# A nanobody interface on a bacterial NifU N-terminal domain protein

The surface covered by this nanobody consists of a hydrophobic patch formed by helices and adjoining loops, a histidine-bearing loop beside it, and a rim of charged side chains. It belongs to a bacterial NIF system FeS cluster assembly NifU N-terminal domain-containing protein, and the sequence given may be only one domain of that protein. All structures and effects on binding described here come from computed models of the complex, not from measurements.

Target sequence: MKYSDKVMQHFNSPHNCGHLDDYHGIGQIGDPGCGDFVEMTVHISADNQKVEKIRYRIKGCPAAIATTSITSVMAEGLQIEDALKITDQQVVDALDGLPESKIHCSLLAVRALQLAVQDAILKRLFRKAGIVSSDAEFEQLKKDGRLSEYLGLQTGEIGHNCDGSCEVSGTKC

Starting nanobody: QLQLVESGGGLVQAGGSMRLSCAASRNTDYYVRGWHRQAPGKQRELVAKIFEKVPMYADSVKGRFTISRDNTKNTVYLQMNSLKVEDTAVYYCAARDTETDEEYWGQGTQVTVSS

The predicted pose of the binder on its target:
Amino acid sequence: MKYSDKVMQHFNSPHNCGHLDDYHGIGQIGDPGCGDFVEMTVHISADNQKVEKIRYRIKGCPAAIATTSITSVMAEGLQIEDALKITDQQVVDALDGLPESKIHCSLLAVRALQLAVQDAILKRLFRKAGIVSSDAEFEQLKKDGRLSEYLGLQTGEIGHNCDGSCEVSGTKC
Amino acid sequence: QLQLVESGGGLVQAGGSMRLSCAASRNTDYYVRGWHRQAPGKQRELVAKIFEKVPMYADSVKGRFTISRDNTKNTVYLQMNSLKVEDTAVYYCAARDTETDEEYWGQGTQVTVSS
């Protein structure tokens, strides 16, 4: 397996490693027991306009670590709308490419970012709407798989996912 | 400790072009370098940033502005084309150490776009 110099630089010295104990939103992709796992925590601005800070914990191959590292740097400081537009192809290009068998690792990073930002926004919405009165209450709804009961028009897709995580097939970097 | 010095601002007609420069007092190869702007009565906003040759832009400037860097001079440039009156602002260069999150800012340079 041959990685670019940029992949190896990020793998050896990943940026934004860690966890925001006071996170506003959290996104998790993968399975910590049997493969790649990404957990991304974010702070977003009070006006829901900007991604202020990103930290992540990760278990995975050099490609998974490097894609998550560069994605976190690309997204920090952006307007939320712009951060959510970051594509897996942009991440791959930023690392001067990935081996074909590892291209899906950029999807893990981008999805973890999207989940973390969406989590923060949804939690604020639930609190504003009075559906929950605390962050702990929101987390309990997620844990119980009950967020879909309150999302209104039911997309038809989410109601059967009761563990609160979104898994992406092929997360093995 | 890290000093950033902007240059290149001024008055320009709508539709015109202008290039801003930001020289750093020492090596910033592993910093996020960027430009922010603040129009009168508005919050300061990110215009463009660059990290390891990867630029990111605010939607309002995509296709019109280009950020670039010359590491031999520790200098970052913002090429601004097709300028609009709404681009009128004080432009600040910035650098952020990704290890410590320490931020450094230039003094600001006025860009005024007249119709």

Residues are numbered sequentially along each chain, without an antibody numbering scheme. In the starting model, the binder's CDR2 lays F51, V54 and M56 across the patch, which includes target I70, V73, M74 and L78, while CDR3 reaches target H15, R55 and E76. Each trial makes one change to the best design so far, called the parent, and is compared with it.

## 1. Y57K

Binder Y57, in CDR2, only grazes target D82 and is changed to lysine. The variant scores below the parent and is set aside. It has no reliably modelled position on the target, so there is no evidence that the lysine pairs with the aspartate. So marginal an original contact does not explain the loss.

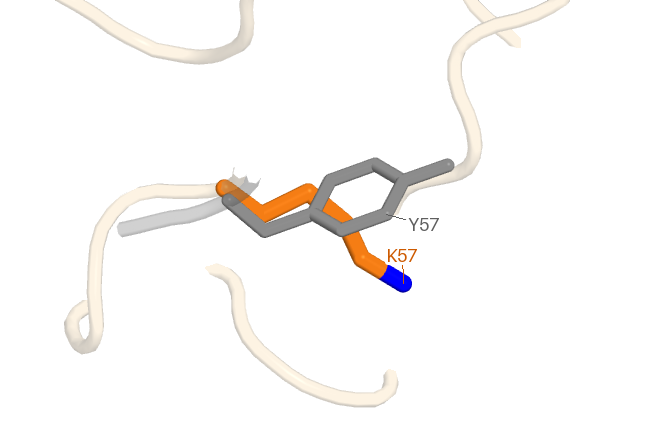
The Y57K site, with the old side chain in gray and the new one in orange; target residues, blue in close-ups, are too distant to appear here. The close-ups each come from a single predicted structure, whose polar contacts are dashed; the text goes by what most predictions agree on, which may be fewer bonds.

## 2. E99H

Binder E99, in CDR3, has no consistent partner on the target and is replaced by histidine. The change is computed to be favorable, and the variant becomes the parent.

H99 hydrogen-bonds to target H15 and rests against it, and neighboring binder T98 now packs against H15 too. Elsewhere, binder E52 loses a hydrogen bond to target H10. The gain probably arises because an imidazole offers the target loop both a flat surface and a hydrogen-bonding group.

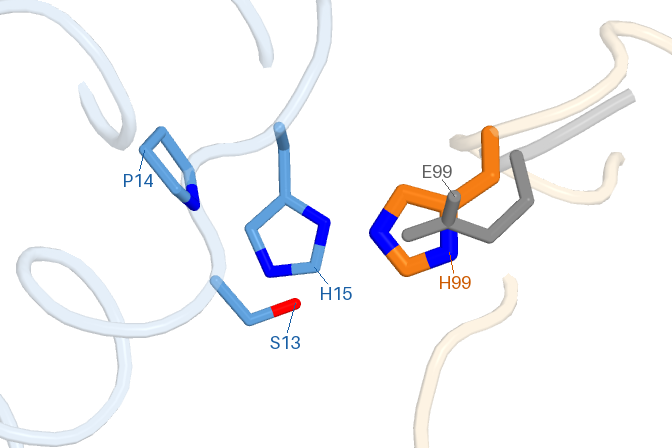
E99H beside target S13, P14 and H15.

## 3. F51I

Binder F51, in CDR2, lies against target H15 and the helical residues I70 and V73. With isoleucine in its place, predicted binding is far weaker, and the parent is kept. No dependable binding mode emerges. Isoleucine is hydrophobic, but its shorter, branched side chain may be unable to span loop and helix as the ring does.

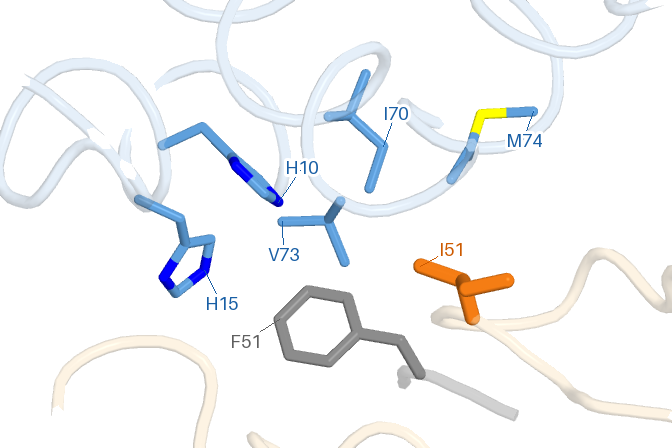
F51I among target H10, H15, I70, V73 and M74.

## 4. R96M

Methionine replaces binder R96, the CDR3 residue that forms a salt bridge with target E76. This variant scores far below the parent and is dropped. Its placement on the target is uncertain. Methionine keeps much of arginine's length without its charge, which suggests that the ion pair helps to anchor CDR3.

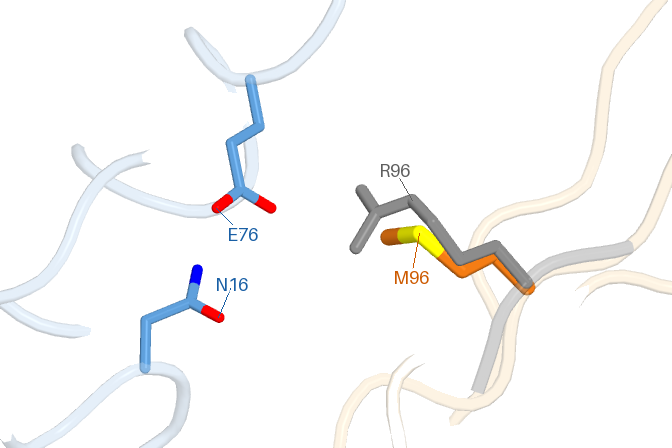
R96M with target N16 and E76.

## 5. H99T

Binder H99, which packs against and hydrogen-bonds to target H15, is changed to threonine. The change is computed to be strongly unfavorable, so histidine stays.

The complex can no longer be modelled with confidence. Threonine may be too short to reach H15, but lost contact cannot be the whole explanation, since the starting design docked with a glutamate that had no steady partner. Threonine's branching near the backbone might also disturb CDR3.

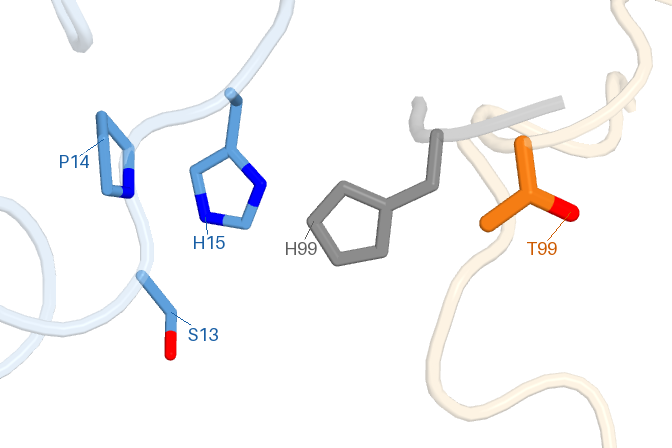
H99T next to target S13, P14 and H15.

## 6. E52F

In the current parent, binder E52 of CDR2 lies against target K6 and forms a salt bridge with it. Changing it to phenylalanine leaves predicted binding about the same, and the parent is retained.

The nanobody, however, adopts a different pose, with F52 against target L122, F126 and Y150. The ring plausibly suits this other hydrophobic surface. The tie therefore compares two binding modes and does not show that the salt bridge is dispensable in the original one.

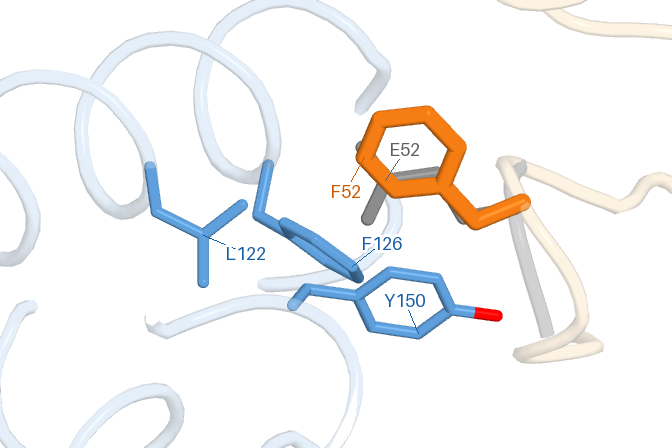
E52F with target L122, F126 and Y150, the old binder superimposed on the new pose.

## 7. T98N

Binder T98, in CDR3, meets target H15 through both a hydrogen bond and packing, and is replaced by asparagine. Predicted binding is much weaker, and the change is discarded. The model yields no trustworthy arrangement of the two chains. Although asparagine can also form hydrogen bonds, its longer, planar amide probably cannot reproduce the compact fit of threonine's hydroxyl and methyl groups.

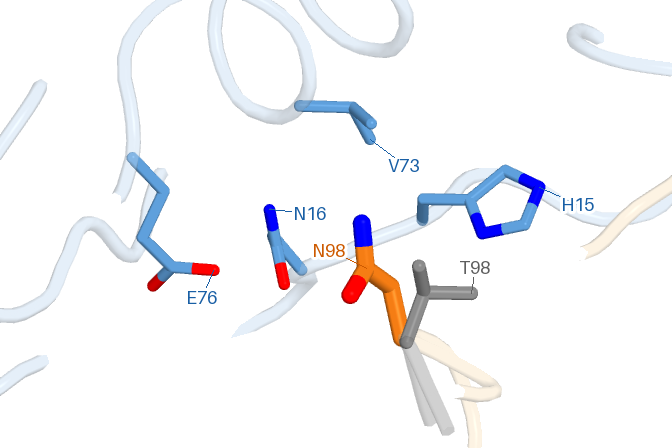
T98N with target H15, N16, V73 and E76.

## 8. K49I

Binder K49, in CDR2, hydrogen-bonds to the backbone of target V73, M74 and E76 and lies alongside L78. Its change to isoleucine scores far below the parent, which stands.

No well-defined complex is predicted. Where a helix gives way to a loop, as the target's does here, backbone carbonyls are often exposed and suit a positively charged donor. Isoleucine could supply packing, but presumably leaves those carbonyls without a partner.

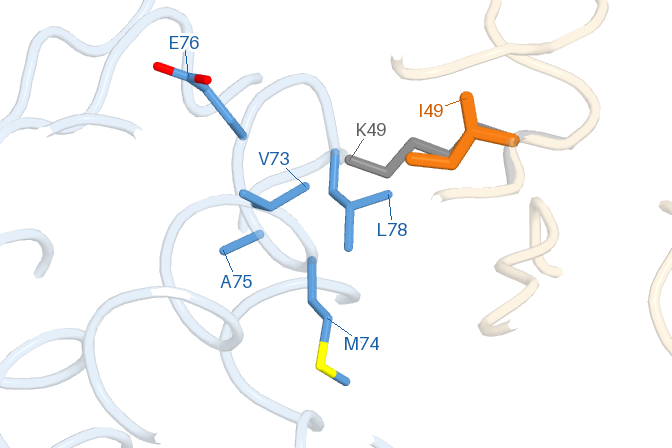
K49I with target V73, M74, A75, E76 and L78, the variant superimposed on the parent's pose.

## 9. F51N

Asparagine takes the place of binder F51, whose ring contacts target H15, I70 and V73. The change is computed to be highly unfavorable and is not kept. The variant cannot be placed reliably. A small polar amide is probably a poor cover for the target's isoleucine and valine, and, like the isoleucine of trial 3, it lacks a broad ring face.

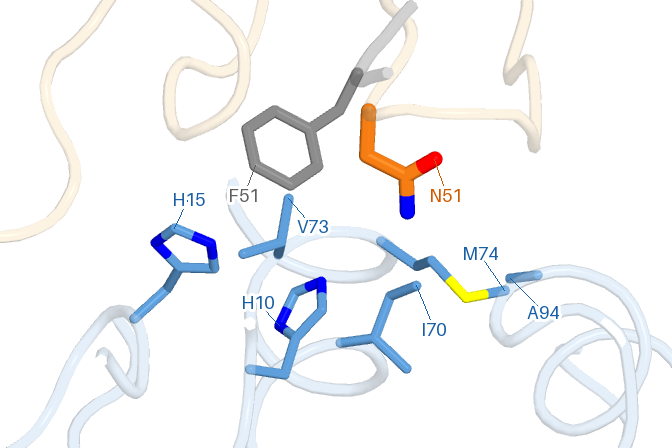
F51N among target H10, H15, I70, V73, M74 and A94.

## 10. K49T

Binder K49, the hydrogen-bond donor to the backbone of target V73, M74 and E76, is now changed to threonine. Predicted binding is far weaker, and lysine is retained. The resulting pose is too uncertain for contacts to be assigned. Polarity alone appears insufficient, as a short, neutral side chain has neither lysine's reach nor its ability to serve several carbonyls at once.

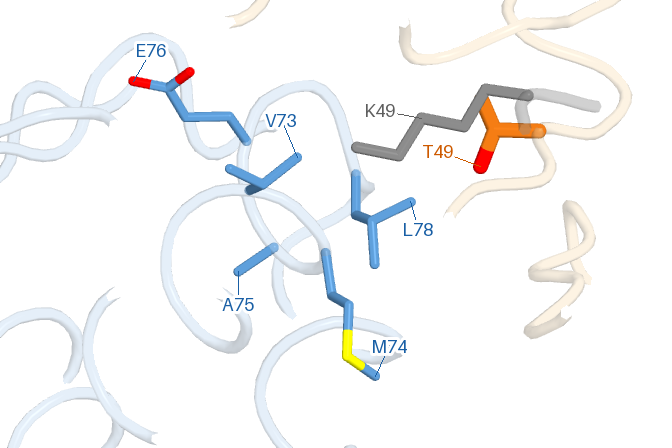
K49T beside target V73, M74, A75, E76 and L78.

## 11. K49Y

Tyrosine is substituted for binder K49, at the same stretch of target backbone and next to target L78. The variant scores far below the parent and is rejected. It finds no convincing position on the target. Tyrosine is long and can donate a hydrogen bond, so the three replacements together suggest a need for lysine's charged tip on a slender, flexible chain.

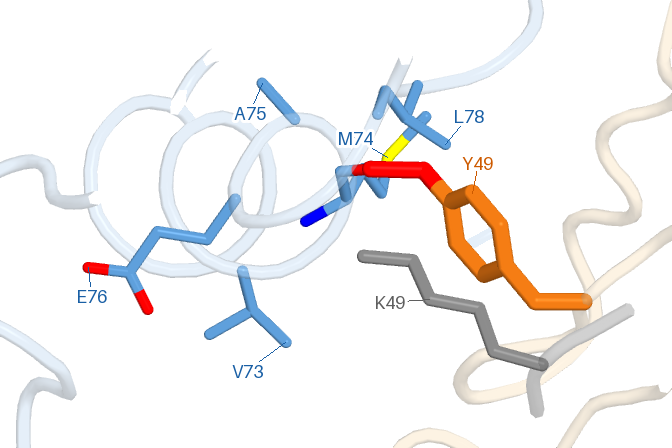
K49Y with target V73, M74, A75, E76 and L78.

## 12. R96L

Binder R96, the salt-bridge partner of target E76, is changed to leucine. This is computed to be unfavorable, though less severely than methionine, and arginine remains. The binding mode is again unresolved. Neither nonpolar residue can pair with glutamate, which is the likely cause of both losses, but the contacts do not explain the difference in size.

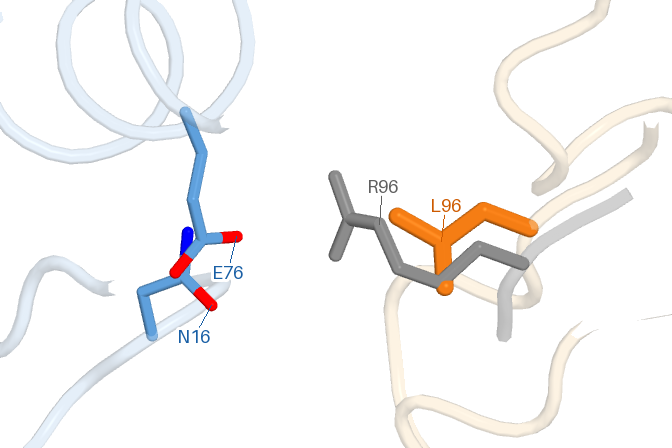
R96L near target N16 and E76.

## 13. Y30D

Binder Y30, in CDR1, makes only glancing contact with target H15 and is replaced by aspartate. The variant scores above the parent and takes its place, carrying Y30D together with E99H.

D30 has no persistent contact with the target, and binder H99 loses its packing against target H15. These contacts do not account for the improvement.

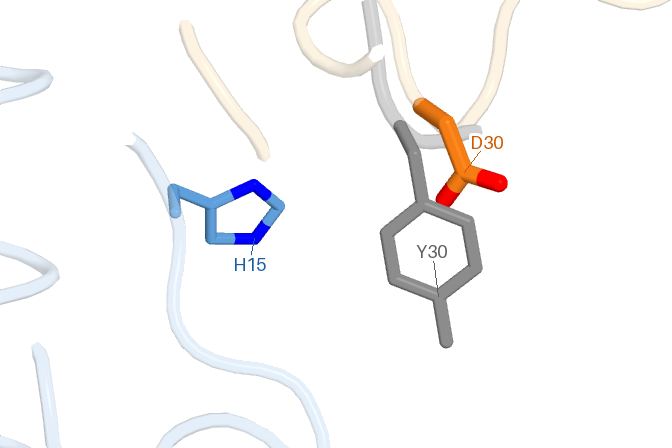
Y30D with target H15.

## 14. E52D

Binder E52, which in this parent forms a salt bridge with target K6, is shortened by one methylene group to aspartate. Predicted binding is much stronger, and E52D joins the two earlier changes in the parent.

D52 keeps the salt bridge and also packs against K6. In CDR3, binder H99 regains its packing against target H15 and adds hydrogen bonds to the side chain and backbone of target S13. The shorter acid may hold the same charge pair with less flexibility, letting the nanobody settle so that CDR3 fits the target loop more closely.

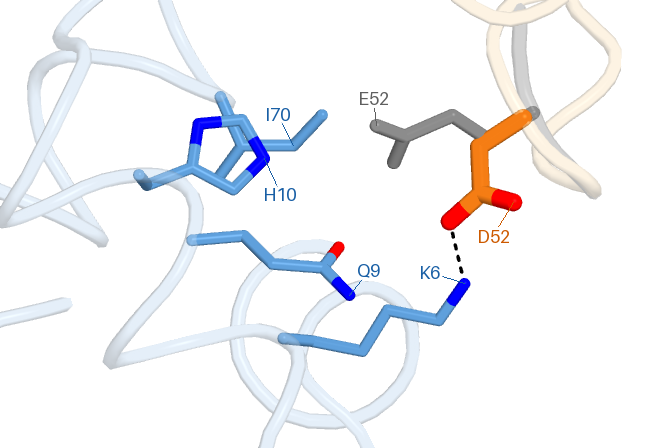
E52D with target K6, Q9, H10 and I70.

## 15. F51H

Histidine replaces binder F51, still seated against target H15, I70 and V73. The variant scores below the parent, so phenylalanine is kept.

H51 maintains contact with H15 and V73 but not I70, and binder K49 loses its packing against target L78. A flat aromatic ring seems to preserve the pose where isoleucine and asparagine did not, although those were tried in an earlier parent. The smaller, more polar imidazole probably covers the patch less fully than a phenyl ring.

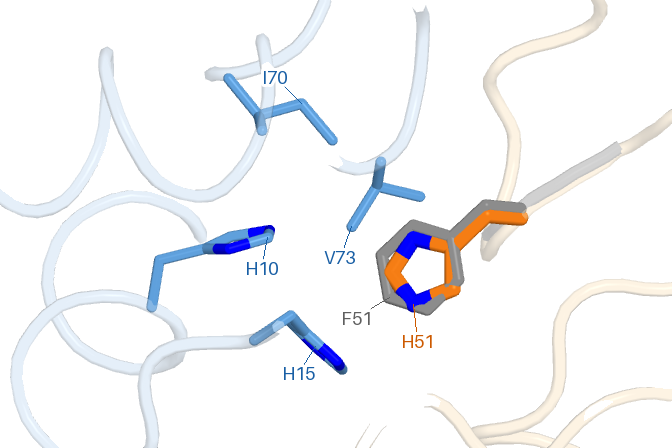
F51H among target H10, H15, I70 and V73.

## 16. R33V

Binder R33, in CDR1, makes no lasting contact with the target and is changed to valine. The change is computed to be unfavorable and is not adopted.

V33 likewise has no steady partner, yet binder D52 loses its packing against target K6, and binder H99 its hydrogen bonds to target S13. Arginine may therefore act indirectly, supporting the binder's loops in their bound arrangement.

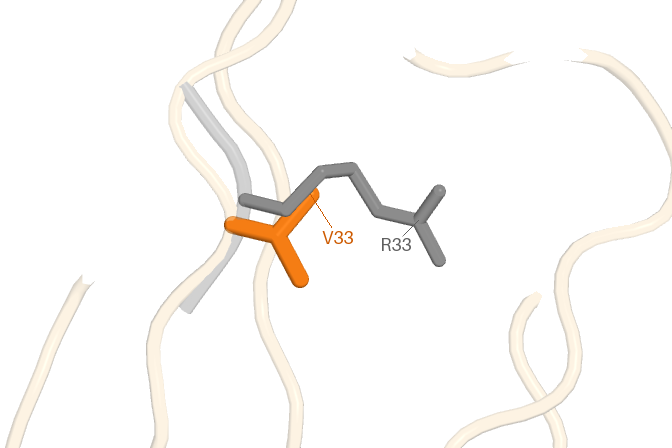
The R33V site, with no target residue near enough to be drawn.

## The resulting design

The best design overall is that of trial 14, which combines Y30D, E52D and E99H. It scores far above the starting nanobody, and its interface is predicted with confidence.

Final nanobody: QLQLVESGGGLVQAGGSMRLSCAASRNTDDYVRGWHRQAPGKQRELVAKIFDKVPMYADSVKGRFTISRDNTKNTVYLQMNSLKVEDTAVYYCAARDTHTDEEYWGQGTQVTVSS

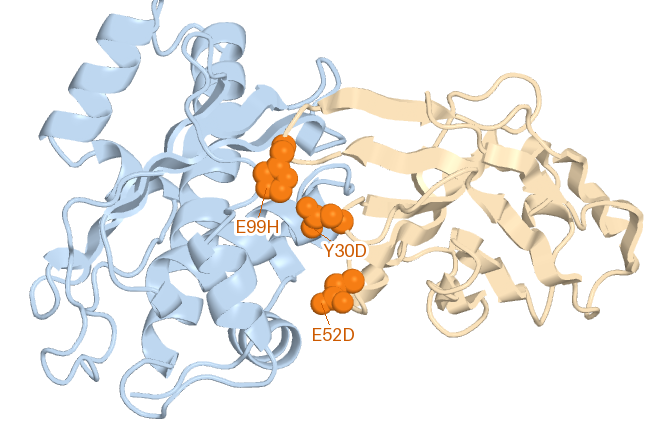
The whole final complex, with the target in pale blue, the binder in pale orange and the side chains that differ from the start as orange spheres.

## What the predictions favor on this target

In CDR2, the predictions favor lysine at binder position 49 to engage the backbone at the end of the target helix, phenylalanine at 51 to span target H15, I70 and V73, and the short acid aspartate at 52 to pair with target K6. In CDR3, they favor arginine at 96 opposite target E76, with threonine at 98 and histidine at 99 holding the target loop from S13 to H15. In CDR1, aspartate is preferred to tyrosine at 30 and arginine to valine at 33, although neither has a steady contact.

Binder L46, V54 and M56 add hydrophobic packing in the final model, while binder K53, D59 and D101 form salt bridges with target D96, K85 and R55, respectively. Binder D59 also lies near the like charge of target D82. These positions were not varied, so their preferences remain open.

The changes to avoid, on this computed evidence, are neutral replacements at 49, nonpolar ones at 96, smaller or more polar side chains at 51, lysine at 57, asparagine at 98 and threonine at 99. Keeping a residue's broad chemical class is no guarantee on this surface, where the predictions favor a match in length and shape as well as in charge.